The target is a MmcQ/YjbR family DNA-binding protein from Bacillota.

Target sequence: MLDAKSTWKGDIMTYEEVSDYCMAKTGAFVDTPFGPFPICYKVRNRIFLEWYPEGKLTLRCEPVLADYYRRSYPGVVIVGYHCPDRQKPYKNTVYLDRGLEERLIWDMIDISYEEAVKRLTKQDRNKLLDLERKELGL

Starting nanobody, numbered sequentially along the chain: QVQLQESGGGLVQPGGSLRLSCAASGTLIFITTNGWYRQAPGKERELVASINFLDEEFYAESVEGRFTISRDNVKNTLYLQMNSLKPEDTAMYYCRDRSRGSWGQGTQVTVSS

Predicted complex (target, then binder):
């Protein structure tokens, strides 16, 4: 007999949890370049997460995987909110309160940070690696 | 939920070699920063080696040139190749996913003189 709890969804991630996760990434800082919202998490001068007050996040993702997420989780992962047409293939917006597994949200944040770092200049990336060495105590 | 399981520790003579493995689930090691730490009795846990998503490798001075960190993205497994082992390398070795803050259970390495 199936356990009724086998269909249980986990708790909704909080702003504090998302913020703590973003801020633990090397070189991450917070900024509000567009007004009080979205709250933006950046590495050097590249945004890797935008937080909107309706409990949604806008994140970077390469186009093939971005499309896969949108098709796999309709109504939960949508094309980037307030995103210019040129950028739409590269950005998704995810709703934190529509049942997406927490592990997938953490993955999407990691992917977004990785995409931001990979697009830095060689000079900026080297500065980031120097910071990472210091954080490791080396 | 992230789970990390170390293996490959054991007893070895000075100058010997061991290869540690850390099998990961609940996280993708190629998009996170991962590392090996060790703790000898009565000492604080210290970094041994780290590898990030750009494949940049970082080593503690005490092990540089002797230890090599690597990973197999298909197996989602982190490795530490330890060569030219010394008695001072004796410790419990832990793998860590720095992105999620998770630790493994540890595997004991003992280098007896």
């Amino acid at each position: 007999m199936l356990d009724a709890k086998s269909t249980w969804k986990g708790d909704i991630m909080t702003y504090e949890e998302v913020s703590d996760y973003c801020m633990a990434k090397t070189g991450a800082f917070v900024d509000t370049p567009f007004g009080p919202f979205p709250i933006c998490y950046k590495v050097r001068n590249r945004i890797f997460l935008e937080w909107y007050p309706e409990g949604k996040l806008t994140l970077r993702c390469e186009p093939v995987l971005a499309d896969y997420y949108r098709r796999s989780y309709p109504g939960v992962v949508i094309v980037g909110y307030h995103c210019p047409d040129r950028q739409k293939p590269y950005k998704n917006t995810v709703y934190l309160d529509r049942g997406l597994e927490e592990r997938l949200i953490w993955d999407m944040i990691d992917i977004s940070y990785e995409e931001a770092v990979k697009r830095l200049t060689k000079q900026d990336r080297n500065k980031l690696l120097d910071l990472e060495r210091k954080e490791l105590g080396l | 939920q992230v789970q990390l399981q170390e293996s490959g520790g054991g007893l070895v003579q000075p100058g010997g070699s061991l290869r540690l493995s850390c099998a990961a689930s609940g996280t993708l090691i190629f998009i996170t920063t991962n590392g090996w730490y060790r703790q000898a009795p009565g000492k604080e846990r210290e970094l041994v080696a780290s590898i990030n998503f750009l494949d940049e490798e970082f080593y503690a001075e005490s092990v540089e040139g002797r230890f090599t960190i690597s990973r197999d993205n298909v197996k989602n497994t982190l490795y530490l190749q330890m060569n030219s082992l010394k008695p001072e390398d004796t410790a419990m070795y832990y793998c860590r996913d720095r992105s999620r803050g998770s630790w493994g259970q540890g595997t004991q390495v003992t280098v007896s003189s």

All structures and outcomes here are computed rather than measured, so read every effect on binding as a prediction.

According to the structural model, the first candidate, p.Phe53Trp/p.Phe58Ile/p.Arg100Asn, sharply decreases binding. In the starting template, CDR2's Phe53 rests on target Tyr113, Glu114, Val117 and Lys118, and Phe58 on target Glu132, Arg133, Leu136 and Leu138. CDR3's Arg100 forms salt bridges with target Asp107 and Asp110. With all three replaced, no reliable pose emerges, and the blame cannot be divided.

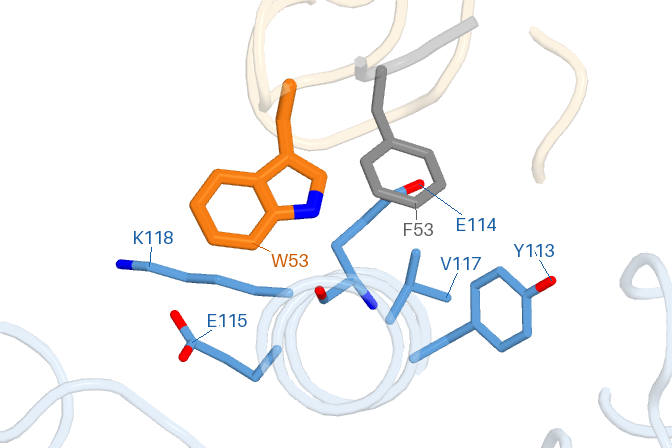
The p.Phe53Trp change beside target Tyr113, Glu114, Val117 and Lys118, with the old side chain gray, the new one orange and target residues blue. Throughout, dashed lines are the polar contacts of just the one model drawn; the text goes by what most predictions agree on, which may be fewer bonds.

When p.Gly26Leu/p.Phe58Leu/p.Tyr59His is introduced, the predicted complex is much weaker, again with no dependable pose. Binder Gly26 and Tyr59 only graze the target in the template, so suspicion falls on Phe58, whose broad ring leucine may be unable to replace.

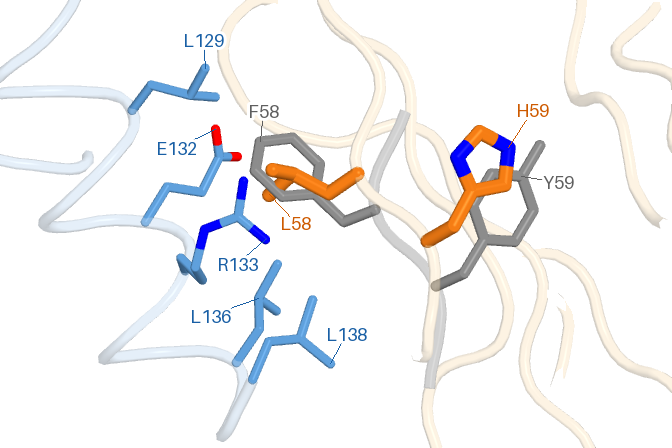
The p.Phe58Leu/p.Tyr59His changes near target Glu132, Arg133, Leu136 and Leu138.

The expected effect of p.Glu56Val/p.Gly101Asn on affinity is beneficial. Binder position 56 in CDR2 lies against target Leu129 before and after, and nonpolar valine plausibly suits that leucine better than a charged glutamate. Position 101 in CDR3 makes no lasting contact either way, though it could still contribute. Both changes enter the template.

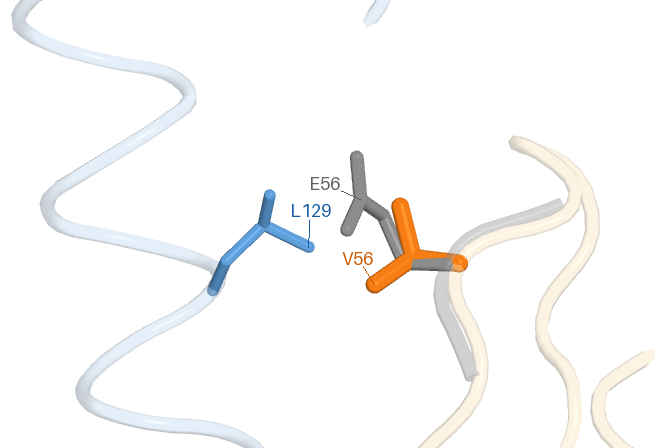
The p.Glu56Val change beside target Leu129.

Against the target, the p.Glu57Thr/p.Ser99Asn form is predicted to perform better than the template. Binder Ser99 only brushes target Tyr21 and Lys25, whereas the longer Asn99 hydrogen-bonds to target Asp110. Position 57 stays off the interface. The new bond may explain the gain, which comes even though binder Arg100 loses both salt bridges and its hydrogen bond to target Tyr21. Both changes are kept.

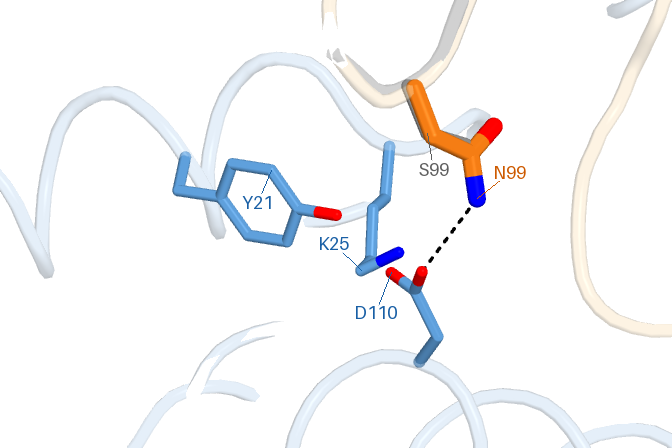
The p.Ser99Asn change with target Tyr21, Lys25 and Asp110.

The binder with p.Thr33Ser/p.Ser50Gly/p.Phe53Thr is a far weaker predicted hit than the template. Small, polar Thr53 hardly reaches target Tyr113 and Glu114 and lets go of Val117 and Lys118, while binder Asn99 loses its hydrogen bond. Binder positions 33 and 50 had only faint contacts, making the missing ring the likeliest cause.

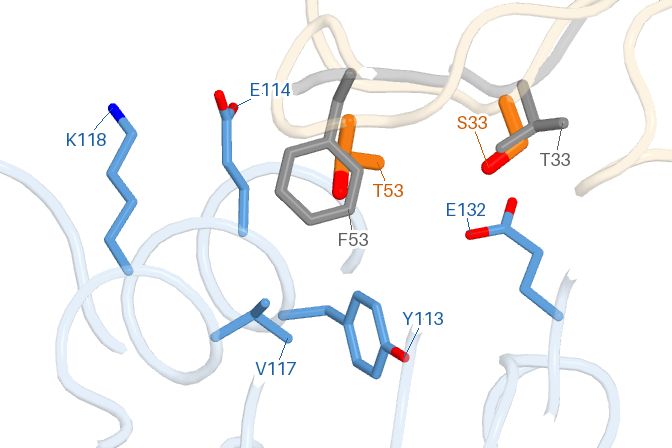
The p.Phe53Thr/p.Thr33Ser changes near target Tyr113, Glu114, Val117, Lys118 and Glu132.

In the model, p.Phe30Asn/p.Asn99Arg decreases binding. Arg99 trades a hydrogen bond for salt bridges with target Asp107 and Asp110, a natural pairing of charges. However, binder Arg100 now sits near the like-charged target Arg103, and CDR1's Ile31 comes away from target Asp107, Ile111 and Glu114. Binder position 30 also loses its light touch on that glutamate. These costs may outweigh the new ion pairs.

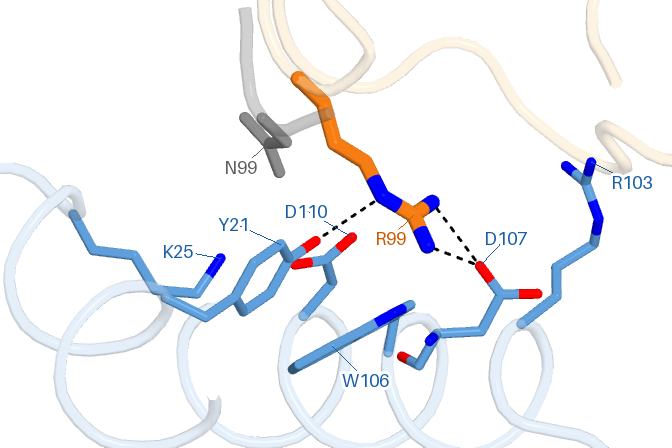
The p.Asn99Arg change among target Arg103, Trp106, Asp107 and Asp110.

With p.Phe30Asn/p.Arg100Ile, the computed complex is weaker. Binder Arg100 lies against target Tyr21 and Trp106, aromatic partners that suit its long chain and flat, charged tip. The shorter Ile100 makes no stable contact. Binder Ile31 again leaves target Ile111 and Glu114, so Asn30, shared with the previous candidate, may be unsettling CDR1.

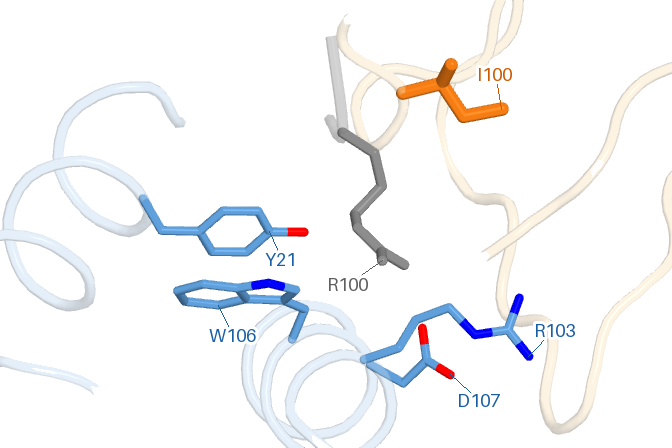
The p.Arg100Ile change near target Tyr21, Arg103, Trp106 and Asp107.

For p.Leu28Val/p.Phe53Leu, the expected effect on affinity is strongly detrimental. Leu53 still meets target Tyr113, Glu114 and Val117 but not Lys118. Binder position 28 remains marginal, and Ile31 slips off target Asp107. These modest shifts hardly explain so large a drop, although they suggest that position 53 needs more than a hydrophobic side chain.

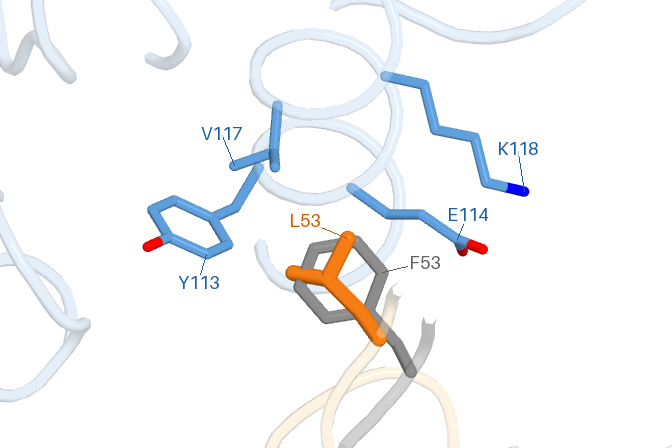
The p.Phe53Leu change beside target Tyr113, Glu114, Val117 and Lys118.

The p.Asn52Phe/p.Leu54Ile form is modelled as performing far worse than the template. CDR2's Asn52 hydrogen-bonds to target Glu132. Phe52 spreads onto target Thr26, Tyr113, Leu128 and Leu129, but covers that glutamate without bonding to it, which is probably costly. Binder position 54 keeps target Lys118 and exchanges Arg125 for Glu114.

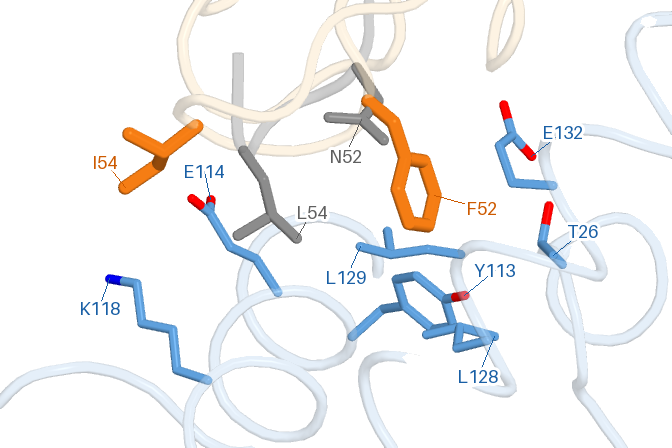
The p.Asn52Phe/p.Leu54Ile changes with target Tyr113, Glu114, Lys118, Leu129 and Glu132.

A binder carrying p.Asn52Asp/p.Phe58Tyr comes out as a much weaker predicted hit, and no trustworthy pose is found. Judging from the template, Asp52 would replace a hydrogen-bond donor with a negative charge next to target Glu132, and Tyr58 would bring a hydroxyl to the patch around target Leu136 and Leu138. Either could hurt.

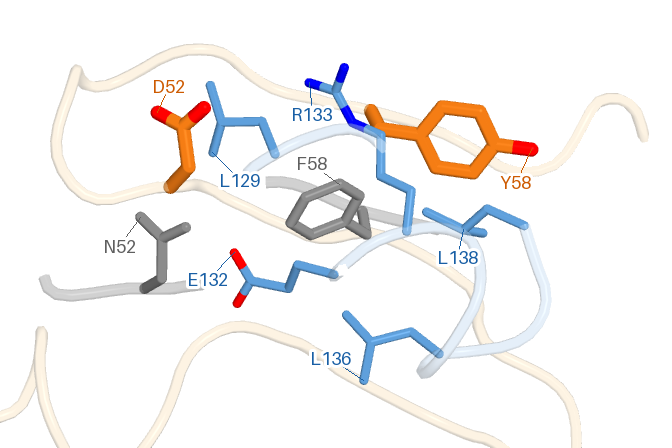
The p.Phe58Tyr/p.Asn52Asp changes near target Leu129, Glu132, Arg133, Leu136 and Leu138.

The modelled structure indicates that p.Gly26Tyr/p.Val56Thr/p.Arg100Tyr greatly decreases binding. Both new tyrosines lean on target Arg103, and Tyr100 hydrogen-bonds to target Asp107, while Thr56 stays on target Leu129. The apparent price is binder position 100's hold on target Tyr21 and Trp106, along with Ile31's on target Asp107, Ile111 and Glu114.

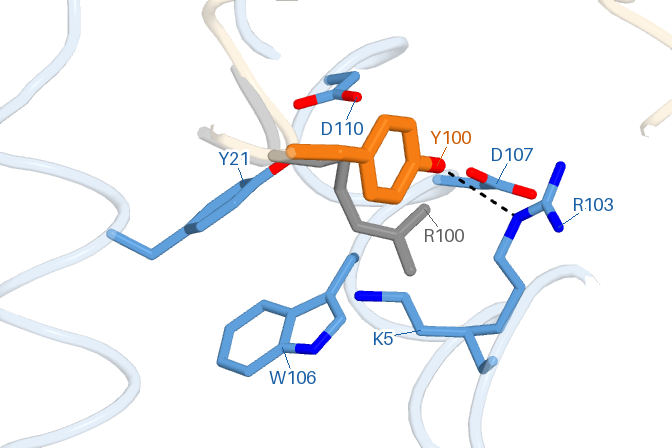
The p.Arg100Tyr change among target Tyr21, Arg103, Trp106 and Asp107.

Once p.Thr32Lys/p.Leu54Arg is introduced, the complex is predicted to be far weaker. The template's Leu54 sits against target Lys118 and Arg125, where an arginine would likely be repelled. Binder Thr32 only skims target Asp110 and Glu114, and lysine may not fit there despite its complementary charge. With no convincing pose, both ideas remain conjecture.

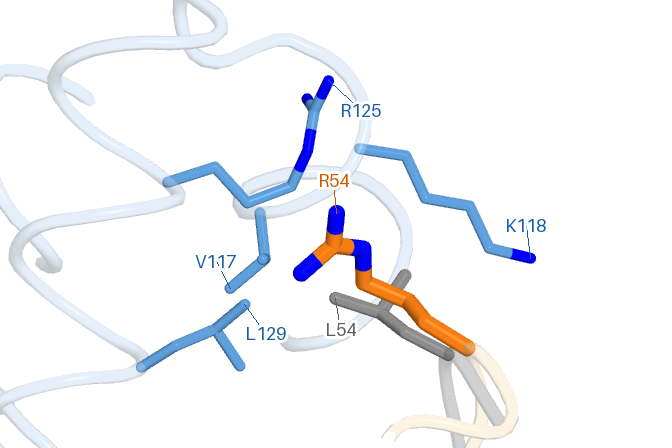
The p.Leu54Arg change, laid onto the template's pose, near target Val117, Lys118, Arg125 and Leu129.

The computed effect of p.Ile29Leu/p.Phe30Ser/p.Thr33Val on affinity is beneficial. All three sit in CDR1: Leu29 stays clear of the target, while Ser30 and Val33 just brush target Glu114 and Glu132, as their predecessors did. Binder Ile31 even loses target Glu114, and Phe53 loses target Lys118. The contacts do not explain the gain, which might come from the loop's shape. All three changes join the template.

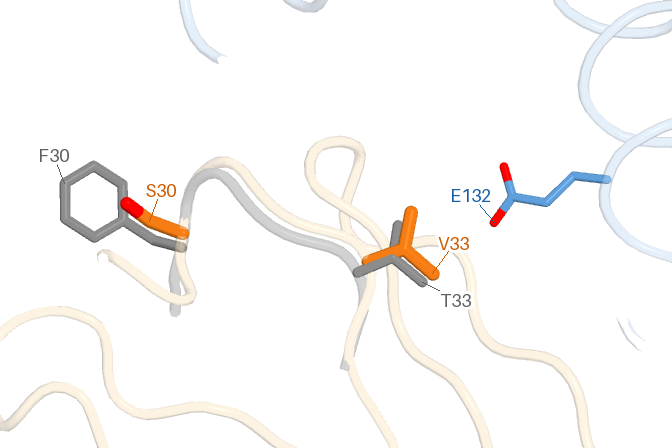
The p.Thr33Val/p.Phe30Ser changes, with target Glu132.

Against the target, p.Asn52His/p.Asn99Ser/p.Arg100Tyr is expected to perform much worse than the template. His52 touches target Leu129 and Glu132 without the old hydrogen bond, and Ser99 gives up the bond to target Asp110. Tyr100 keeps target Trp106 and bonds to Asp107 but leaves Tyr21. One new hydrogen bond apparently cannot make up for these losses.

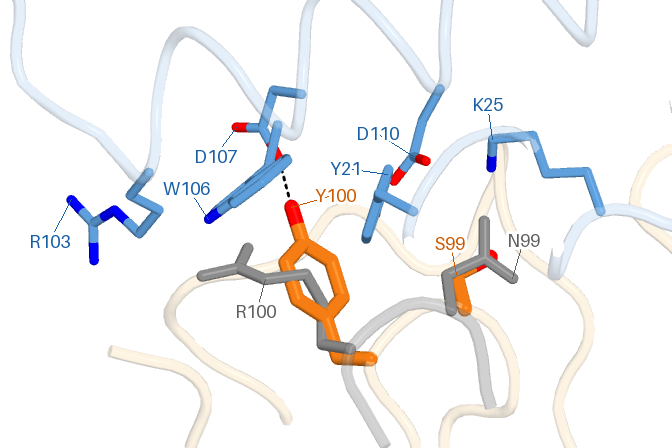
The p.Arg100Tyr/p.Asn99Ser changes near target Tyr21, Trp106, Asp107 and Asp110.

The binder with p.Gly26Thr/p.Arg100Tyr is a far weaker hit than the template in the prediction. Thr26 hydrogen-bonds to target Arg103, and Tyr100 moves onto that same arginine, abandoning target Tyr21 and Trp106. Binder Ile31 loses target Asp107, Asp110 and Ile111. Ile31 has shed contacts in every Tyr100 candidate so far, hinting that the ring disturbs how CDR1 sits.

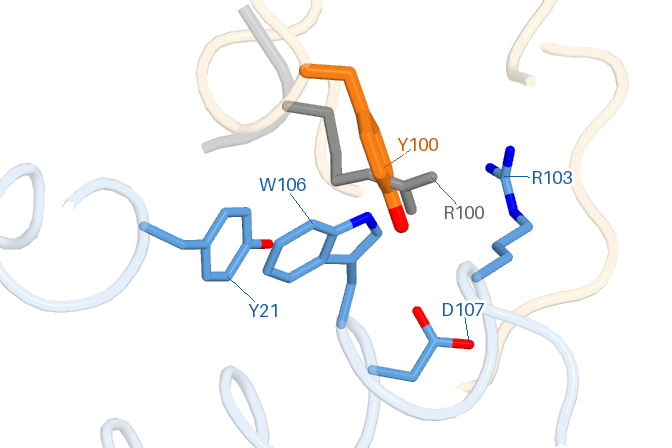
The p.Arg100Tyr change beside target Tyr21, Arg103, Trp106 and Asp107.

According to the model, p.Ile31Ser/p.Arg98Thr decreases binding. Ser31 keeps target Asp110 and adds a hydrogen bond to Glu114, but no longer covers Asp107 or the nonpolar Ile111. In CDR3, Thr98 makes no sustained contact, whereas Arg98 formed a salt bridge with target Glu135. Either loss could account for the decline.

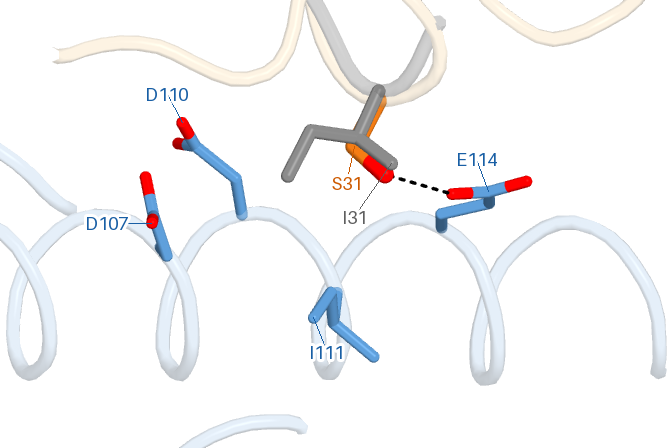
The p.Ile31Ser change with target Asp107, Asp110, Ile111 and Glu114.

When p.Leu28Met/p.Leu54Phe/p.Tyr59Pro is introduced, the modelled complex is much weaker. Phe54 extends beyond target Lys118 to Val117 and Arg125. Met28 settles on target Asp107, and binder Arg100 regains both salt bridges. Yet binder Ile31 leaves that aspartate and Asn99 loses its bond to target Asp110. Proline at binder position 59 may also strain the backbone beside Phe58.

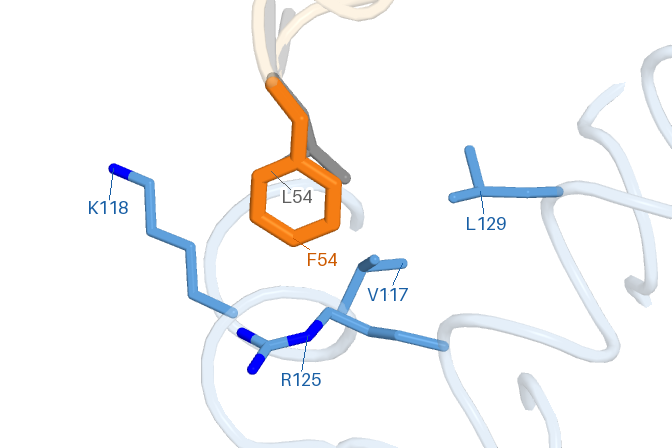
The p.Leu54Phe change near target Val117, Lys118, Arg125 and Leu129.

The best design overall carries p.Ile29Leu/p.Phe30Ser/p.Thr33Val/p.Glu56Val/p.Glu57Thr/p.Ser99Asn/p.Gly101Asn. It is predicted to bind far better than the starting nanobody, with a confidently modelled interface.

Final sequence: QVQLQESGGGLVQPGGSLRLSCAASGTLLSITVNGWYRQAPGKERELVASINFLDVTFYAESVEGRFTISRDNVKNTLYLQMNSLKPEDTAMYYCRDRNRNSWGQGTQVTVSS

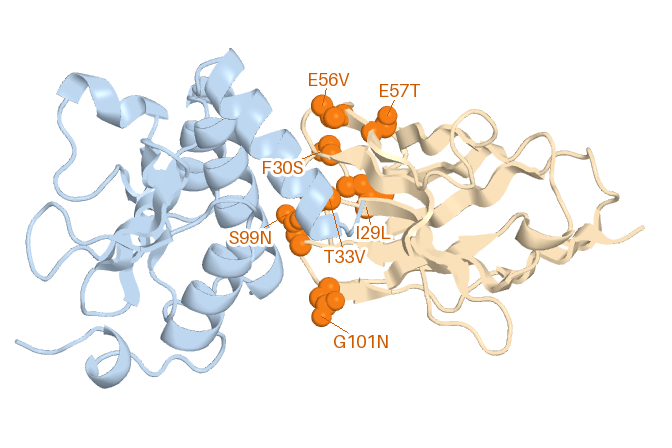
The whole final complex, with the target pale blue, the binder pale orange and side chains that differ from the start as orange spheres.

Since changes always came in groups, the preferences at single positions are inferences. In CDR2, the predictions favor phenylalanine at 53, against target Tyr113, Glu114 and Val117, and at 58, joining framework Leu47 on target Leu136 and Leu138. They also favor a small, neutral hydrogen-bond donor, Asn52, for target Glu132, with nonpolar Leu54 on target Lys118 and Val56 on target Leu129.

In the other loops, they favor a branched hydrophobic Ile31 across target Asp107, Asp110 and Ile111, a positive Arg98 for target Glu135, the amide of Asn99 for target Asp110, and a long Arg100 on target Tyr21 and Trp106.

The predictions argue against replacing either phenylalanine, putting a ring or an acid at binder position 52, and placing positive charge at 54 or tyrosine at 100. Extra salt bridges to target Asp107 and Asp110 do not appear to repay the loss of Ile31's packing or Asn99's hydrogen bond.